Fitting a nanobody to an acidic surface of a DUF2171 protein

A surface crowded with carboxylates is costly to cover, because each buried charge gives up water and needs a polar partner in return. The DUF2171 domain-containing protein from Actinomycetota poses this problem along strands that mix aspartate and glutamate with a tyrosine and a few aliphatic side chains.

Target sequence: MTADPVSWLMIEPGWIVVDKNGKRVGKVKEVLGEREADIWDGLTVSGDYVPAEDVAEIVEGRITLSR

Starting nanobody: QVQLVETGGGLVQPGGSLRLSCTASGFTVYSARMRWVRQAPGKGLEWLSGIEAGSDSTTYADSVKGRFTISRDNAKNTLYLQMNSLQPDDTAVYFCAALVFPGGSDYYSGSPEKYWGQGTQVTVSS

In silico complex, binder last:
């Protein structure tokens, strides 16, 4: 399982966000959550909120949405 | 000015029940992503339950599933946590938290603001 997604705790501003078809949606602006409690609320991407539930995959440098 | 005020905490015997209230001002609870979080003495924050903006979709931590129920009353602009079958390890300060969106009824549009209440103490002891 060497290609498994990384934790949301690894997400940094500037990571590329793509839709389910691989089309670029934008870049991560802010990661919303409580890191010490491992509570992830989601992201802001180009000024809009993306809930954690809409994220299908997190790999280093890139986030893929389920929509 | 956004404010969240928790009430309803107190001392209760094991097996007892409490209902916590979180009254919001400055935003509409239906339009926010709301949650309950607790912090036991000397411990970190523990997420308990959440309710989605614009829907009745709710989620629960395994530790409270079946005992706790999140709900809201939009007319009173208040979020609730009904806690049943309370045990001593439920002793904690309970916080209400919100992600509030600038678009109002256009949920999830824009960058949300995060707000917390001051917390209410729940103590379960015989």
């Amino acid at each position: 399982m060497t290609a498994d997604p990384v934790s949301w705790l690894m997400i940094e501003p500037g990571w590329i966000v793509v839709d389910k078809n691989g089309k670029r949606v934008g870049k991560v602006k802010e990661v919303l959550g409580e890191r010490e409690a491992d509570i992830w609320d989601g992201l802001t991407v180009s000024g809009d909120y993306v809930p954690a539930e809409d994220v299908a995959e997190i790999v280093e440098g890139r986030i893929t949405l389920s929509r | 000015q956004v404010q969240l005020v928790e009430t309803g905490g107190g001392l209760v015997q094991p097996g007892g029940s409490l209902r916590l209230s979180c009254t919001a001002s400055g935003f509409t609870v239906y339009s926010a992503r709301m949650r309950w979080v607790r912090q036991a003495p000397g411990k970190g924050l523990e997420w308990l339950s959440g309710i989605e903006a614009g829907s009745d979709s709710t989620t629960y931590a395994d530790s409270v599933k079946g005992r706790f129920t999140i709900s809201r009353d939009n007319a009173k602009n208040t979020l609730y946590l009904q806690m049943n079958s309370l045990q001593p390890d439920d002793t904690a300060v309970y916080f209400c938290a919100a992600l509030v969106f600038p678009g109002g009824s256009d949920y999830y549009s824009g960058s949300p603001e995060k707000y917390w209440g001051q917390g209410t103490q729940v103590t379960v002891s015989s």

All structures and effects on binding here are computed predictions, not measurements. Numbering is sequential along each chain, without an antibody scheme, and residues are the nanobody's unless marked as the target's.

At the outset, Arg33 and Arg35 in CDR1 and Lys114 in CDR3 pair with target carboxylates, while much of CDR3 gathers around target Tyr49. Each round mutates the best design so far, called the reference, and is judged against it.

The binder carrying Y108A/S111M is predicted to underperform the starting design. In CDR3, Tyr108 lies against target Tyr49 and Pro51 and shares a backbone hydrogen bond with the former, while Ser111 grazes target Thr44 and Gly47. The variant cannot be placed reliably. Lost aromatic packing is a plausible cause, although the methionine may contribute.

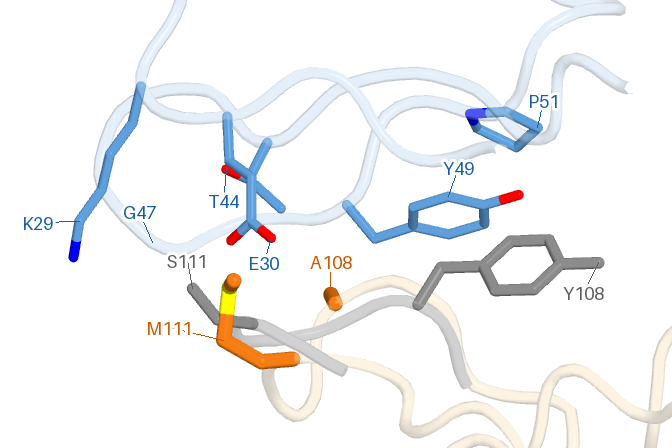
Y108A/S111M near target Thr44, Gly47, Tyr49 and Pro51, with old side chains gray, new ones orange and target residues blue. Throughout, dashed lines are the polar contacts of just the one model drawn; the text counts only contacts that most of the models share.

Consider S109K, which improves predicted binding and becomes the reference. Like serine, this CDR3 lysine only brushes target Asp48, so longer-range charge attraction may explain the gain. Elsewhere, framework Leu45 meets target Glu36, while Leu99 and Tyr108 lose their packing against target Tyr49.

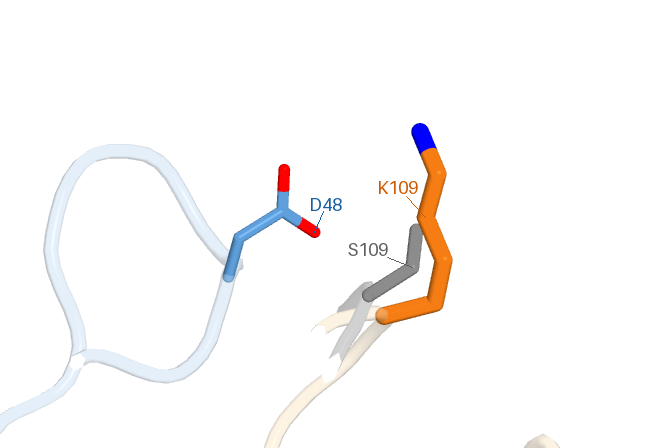
S109K beside target Asp48.

R35E/Y108F yields a far looser binder in the prediction. Arg35 rests on target Ile39 and pairs with target Asp41, which a glutamate would probably repel. Phenylalanine keeps the ring that meets target Pro51 but drops the hydroxyl. No dependable complex emerges, and the two effects cannot be separated.

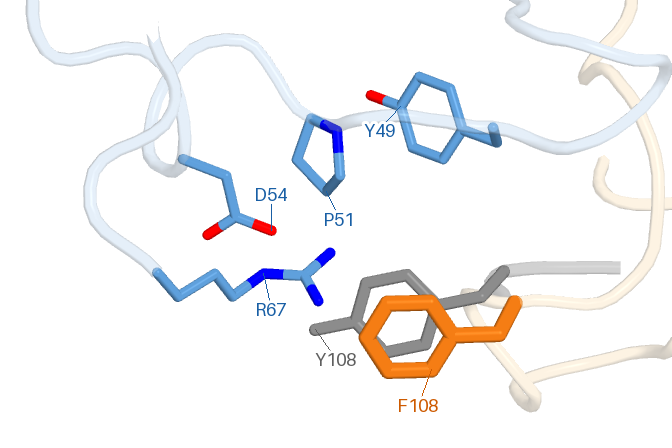
Y108F, overlaid on the earlier pose, near target Tyr49, Pro51, Asp54 and Arg67.

The computed outcome of Y107S is essentially no change, so the reference stands. This CDR3 tyrosine skims target Tyr49, and serine makes no lasting contact. Packing on target Tyr49 increases elsewhere, while losses include the salt bridge from Arg33 to target Asp41. The ring at 107 appears dispensable.

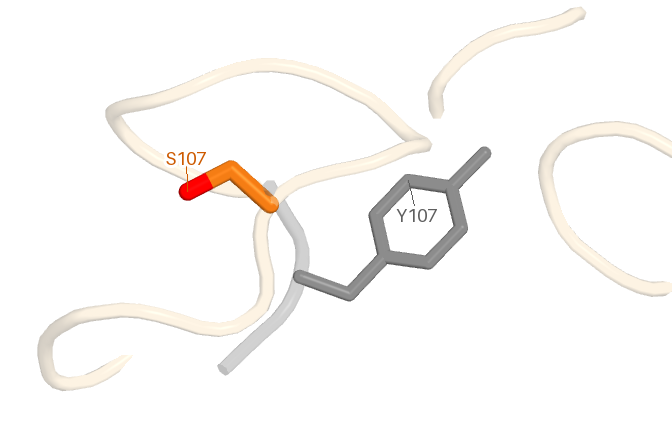
Y107S, with the old binder overlaid on the new pose and no target residue close enough to draw.

When R35Y is introduced, predicted binding improves, and the mutation is kept. Arginine's salt bridge to target Asp41 and contact with target Ile39 give way to a tyrosine hydrogen bond to the same aspartate. Among other shifts, Arg33 leaves that aspartate, Arg33 and Tyr108 settle against target Tyr49, and Lys109 meets target Asp48. A neutral donor may satisfy the carboxylate at a lower desolvation cost.

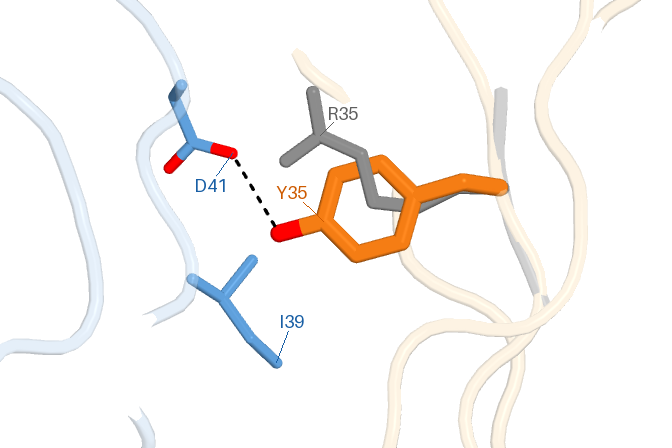
R35Y near target Ile39 and Asp41, with the old binder overlaid on the new pose.

The F101H variant is expected to bind about as well and is not retained. Either ring at this CDR3 position lies against target Tyr49, which suggests some tolerance for polarity. Meanwhile Arg33 moves from target Tyr49 to target Asp41 and the backbone of target Trp40, and Tyr108 loses its packing on target Tyr49.

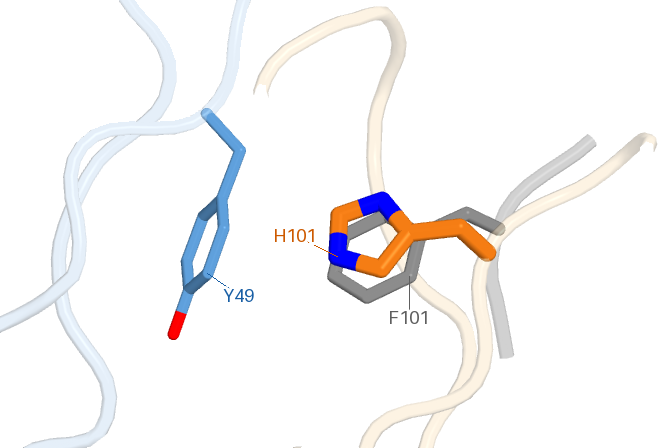
F101H beside target Tyr49.

The binder carrying R33K/D106S outperforms the reference in predicted binding and replaces it. Lys33 preserves arginine's salt bridge to target Glu53 and its packing against target Tyr49, but drops the hydrogen bond to that tyrosine. Position 106 in CDR3 has no stable contact before or after. Removing a negative charge near an acidic target may help, but the contacts do not reveal which mutation matters.

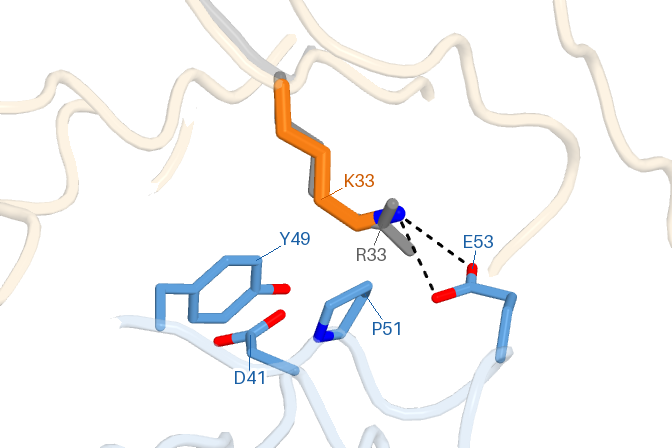
R33K among target Asp41, Tyr49, Pro51 and Glu53.

Consider G110D/P112I, which greatly worsens predicted binding and leaves no credible docking. In CDR3, the Gly110 backbone hydrogen bonds to target Asp48 and Tyr49, and Pro112 nestles against target Leu32 and Tyr49. Aspartate brings bulk and like charge toward a carboxylate, while isoleucine removes proline's backbone restraint. Either could unseat the loop.

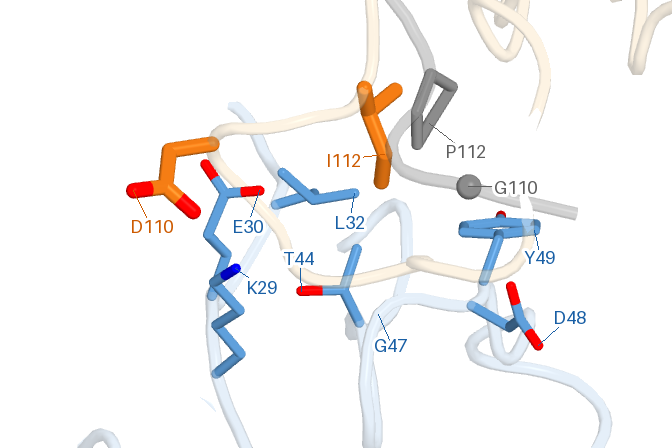
G110D/P112I, overlaid on the earlier pose, near target Leu32, Asp48 and Tyr49.

K109Y/P112V, applied to the reference, yields a much weaker modelled binder. Tyr109 exchanges the salt bridge that lysine now makes with target Asp48 for packing on target Tyr49 and Pro51 and a hydrogen bond to target Asp54. Val112 still touches target Tyr49 but misses target Leu32, and Tyr108 loses its backbone pairing. The new contacts apparently cannot repay the disturbance to the loop.

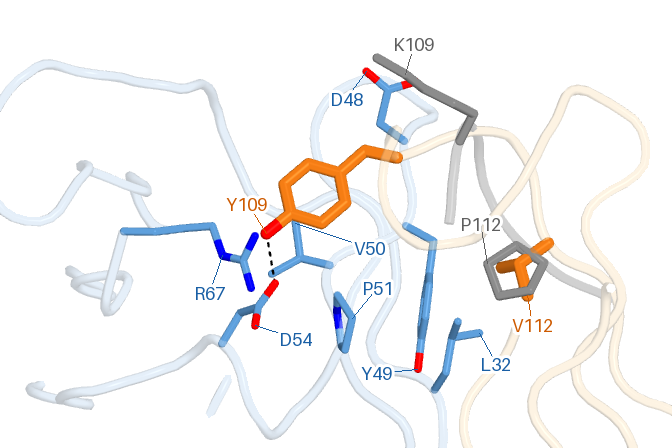
K109Y/P112V near target Leu32, Asp48, Tyr49, Pro51 and Asp54, with the old binder overlaid on the new pose.

The predicted outcome of K109N is a loss. Asparagine makes only glancing contact with target Asp48, where lysine forms a salt bridge. This single mutation suggests that polarity alone cannot substitute for lysine's charge and reach.

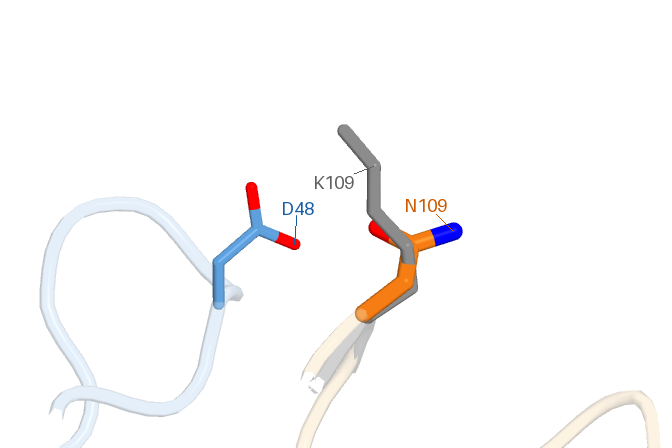
K109N beside target Asp48.

When E52Y/G110F is introduced, computed binding is greatly weakened, and the binder's placement becomes uncertain. Replacing Glu52 in CDR2 should relieve repulsion from target Glu53, but phenylalanine adds a large ring where the Gly110 backbone approaches target Asp48 and Tyr49. Crowding there may outweigh any relief.

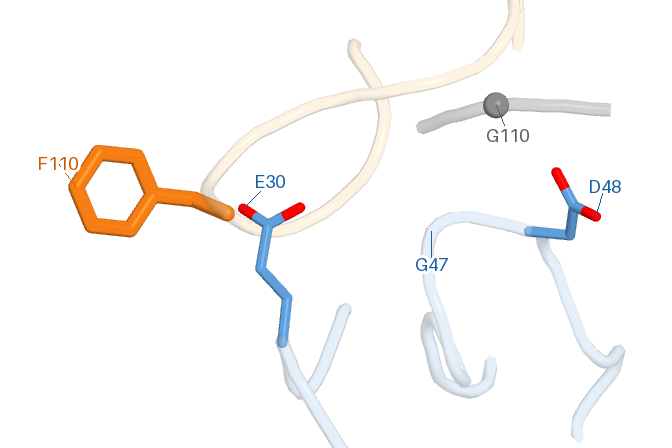
G110F, overlaid on the earlier pose, near target Glu30, Gly47 and Asp48.

The P112L variant is predicted to bind far worse, with no trustworthy bound arrangement. Leucine is also hydrophobic, yet it fails to replace proline against target Leu32 and Tyr49. Proline's compact shape or its hold on the backbone therefore seems to be what counts.

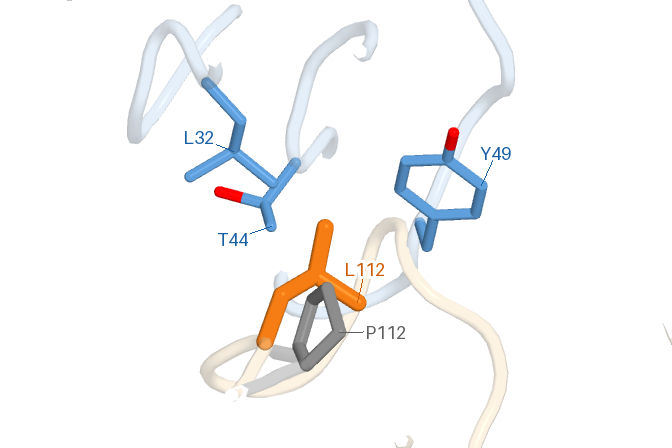
P112L, overlaid on the earlier pose, near target Leu32, Thr44 and Tyr49.

The binder carrying K33R/K109S, which restores two starting residues, is expected to underperform the reference. Arg33 keeps the salt bridge to target Glu53 and regains its hydrogen bond to target Tyr49, while Ser109 forfeits the salt bridge to target Asp48. The result agrees with K109N, although arginine may share responsibility.

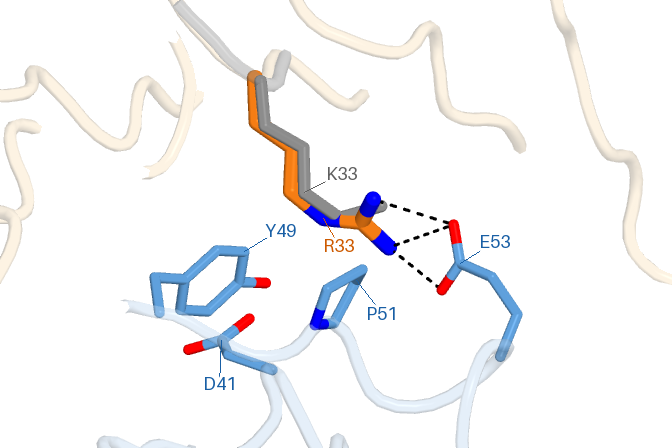
K33R among target Asp41, Tyr49, Pro51 and Glu53.

Consider G110R, which sharply worsens modelled binding. Glycine's backbone hydrogen bonds disappear, arginine merely skirts target Gly47 and Tyr49, and Lys33 and Leu99 lose their packing on that tyrosine. Even a charge complementary to the surface fares poorly here, pointing to a need for glycine's small size or backbone freedom.

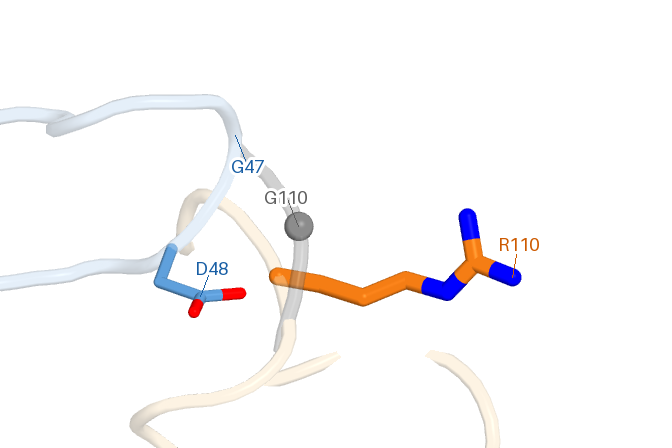
G110R near target Gly47 and Asp48.

F101Y/G110Y yields a far looser predicted binder without a well-defined complex. Position 101 gains a hydroxyl on the ring that meets target Tyr49, and position 110 gains a bulky side chain beside target Asp48. Earlier rounds make the loss of glycine the likelier cause.

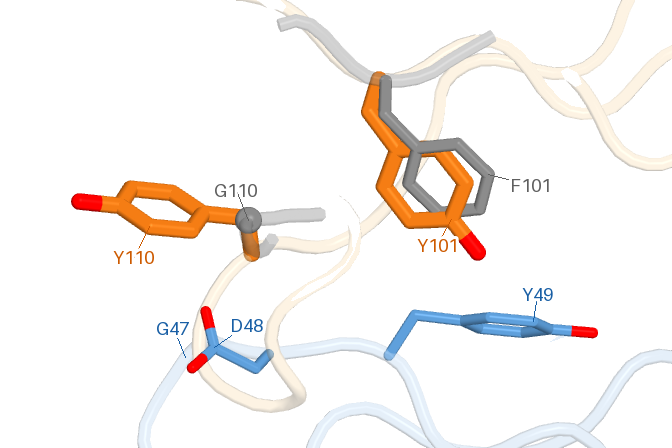
F101Y/G110Y, overlaid on the earlier pose, near target Gly47, Asp48 and Tyr49.

The computed outcome of S31N/G103D is an improvement, and both mutations are carried forward. Neither position 31 in CDR1 nor position 103 in CDR3 touches the target consistently, before or after. The contacts leave this gain unexplained.

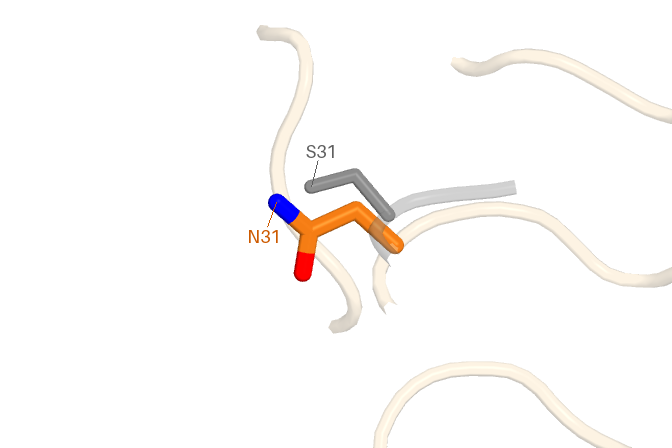
S31N, with no target residue close enough to draw.

When K33Y/G110E is introduced, predicted binding falls steeply, and no reliable pose remains. Lys33 lies against target Tyr49 and Pro51 and forms a salt bridge to target Glu53 that tyrosine cannot reproduce. Glutamate at 110 probably adds both crowding and repulsion beside target Asp48.

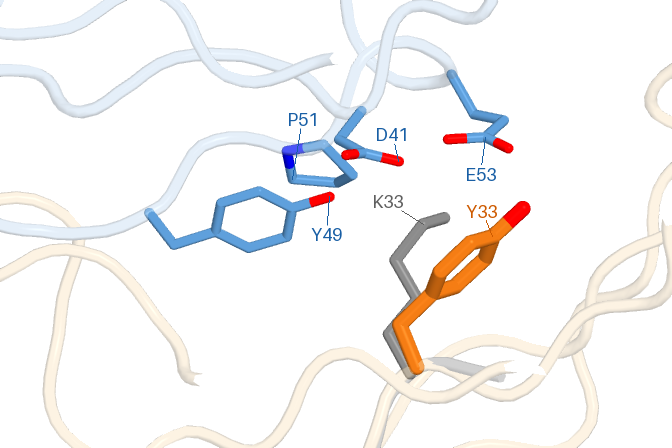
K33Y, overlaid on the earlier pose, near target Asp41, Tyr49, Pro51 and Glu53.

The best design overall carries S31N/R33K/R35Y/G103D/D106S/S109K. It is predicted to bind far better than the starting nanobody, and its interface is modelled with confidence.

Final sequence: QVQLVETGGGLVQPGGSLRLSCTASGFTVYNAKMYWVRQAPGKGLEWLSGIEAGSDSTTYADSVKGRFTISRDNAKNTLYLQMNSLQPDDTAVYFCAALVFPDGSSYYKGSPEKYWGQGTQVTVSS

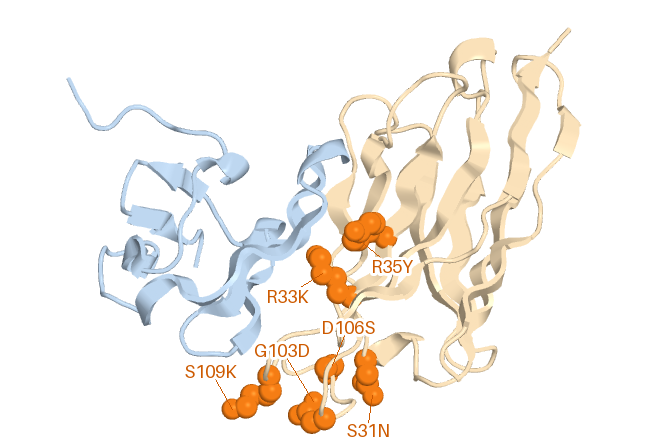
The final complex, with the target pale blue, the binder pale orange and side chains that differ from the start as orange spheres.

The predictions favor a binder whose CDR3 backbone lies closely along target Asp48 and Tyr49, with glycine at 110 and proline at 112. Leu99, a ring at 101 and Tyr108 complete the packing around target Tyr49, although Tyr108 is never mutated alone. Framework Leu45 and Trp47 cover target Ile39.

Around this core, the predictions favor well-placed partners for the carboxylates: lysine at 109 for target Asp48 and a tyrosine donor at 35 for target Asp41. Lys33 pairs with target Glu53, though its advantage over arginine is not isolated, and the untested Lys114 pairs with target Glu34 and Asp41. Net charge alone is a poor guide, since one favorable round adds an aspartate outside the contacts. The changes to avoid are adding a large or charged side chain at 110, replacing Pro112, removing the charge at 109 and, probably, facing target Asp41 with another acid.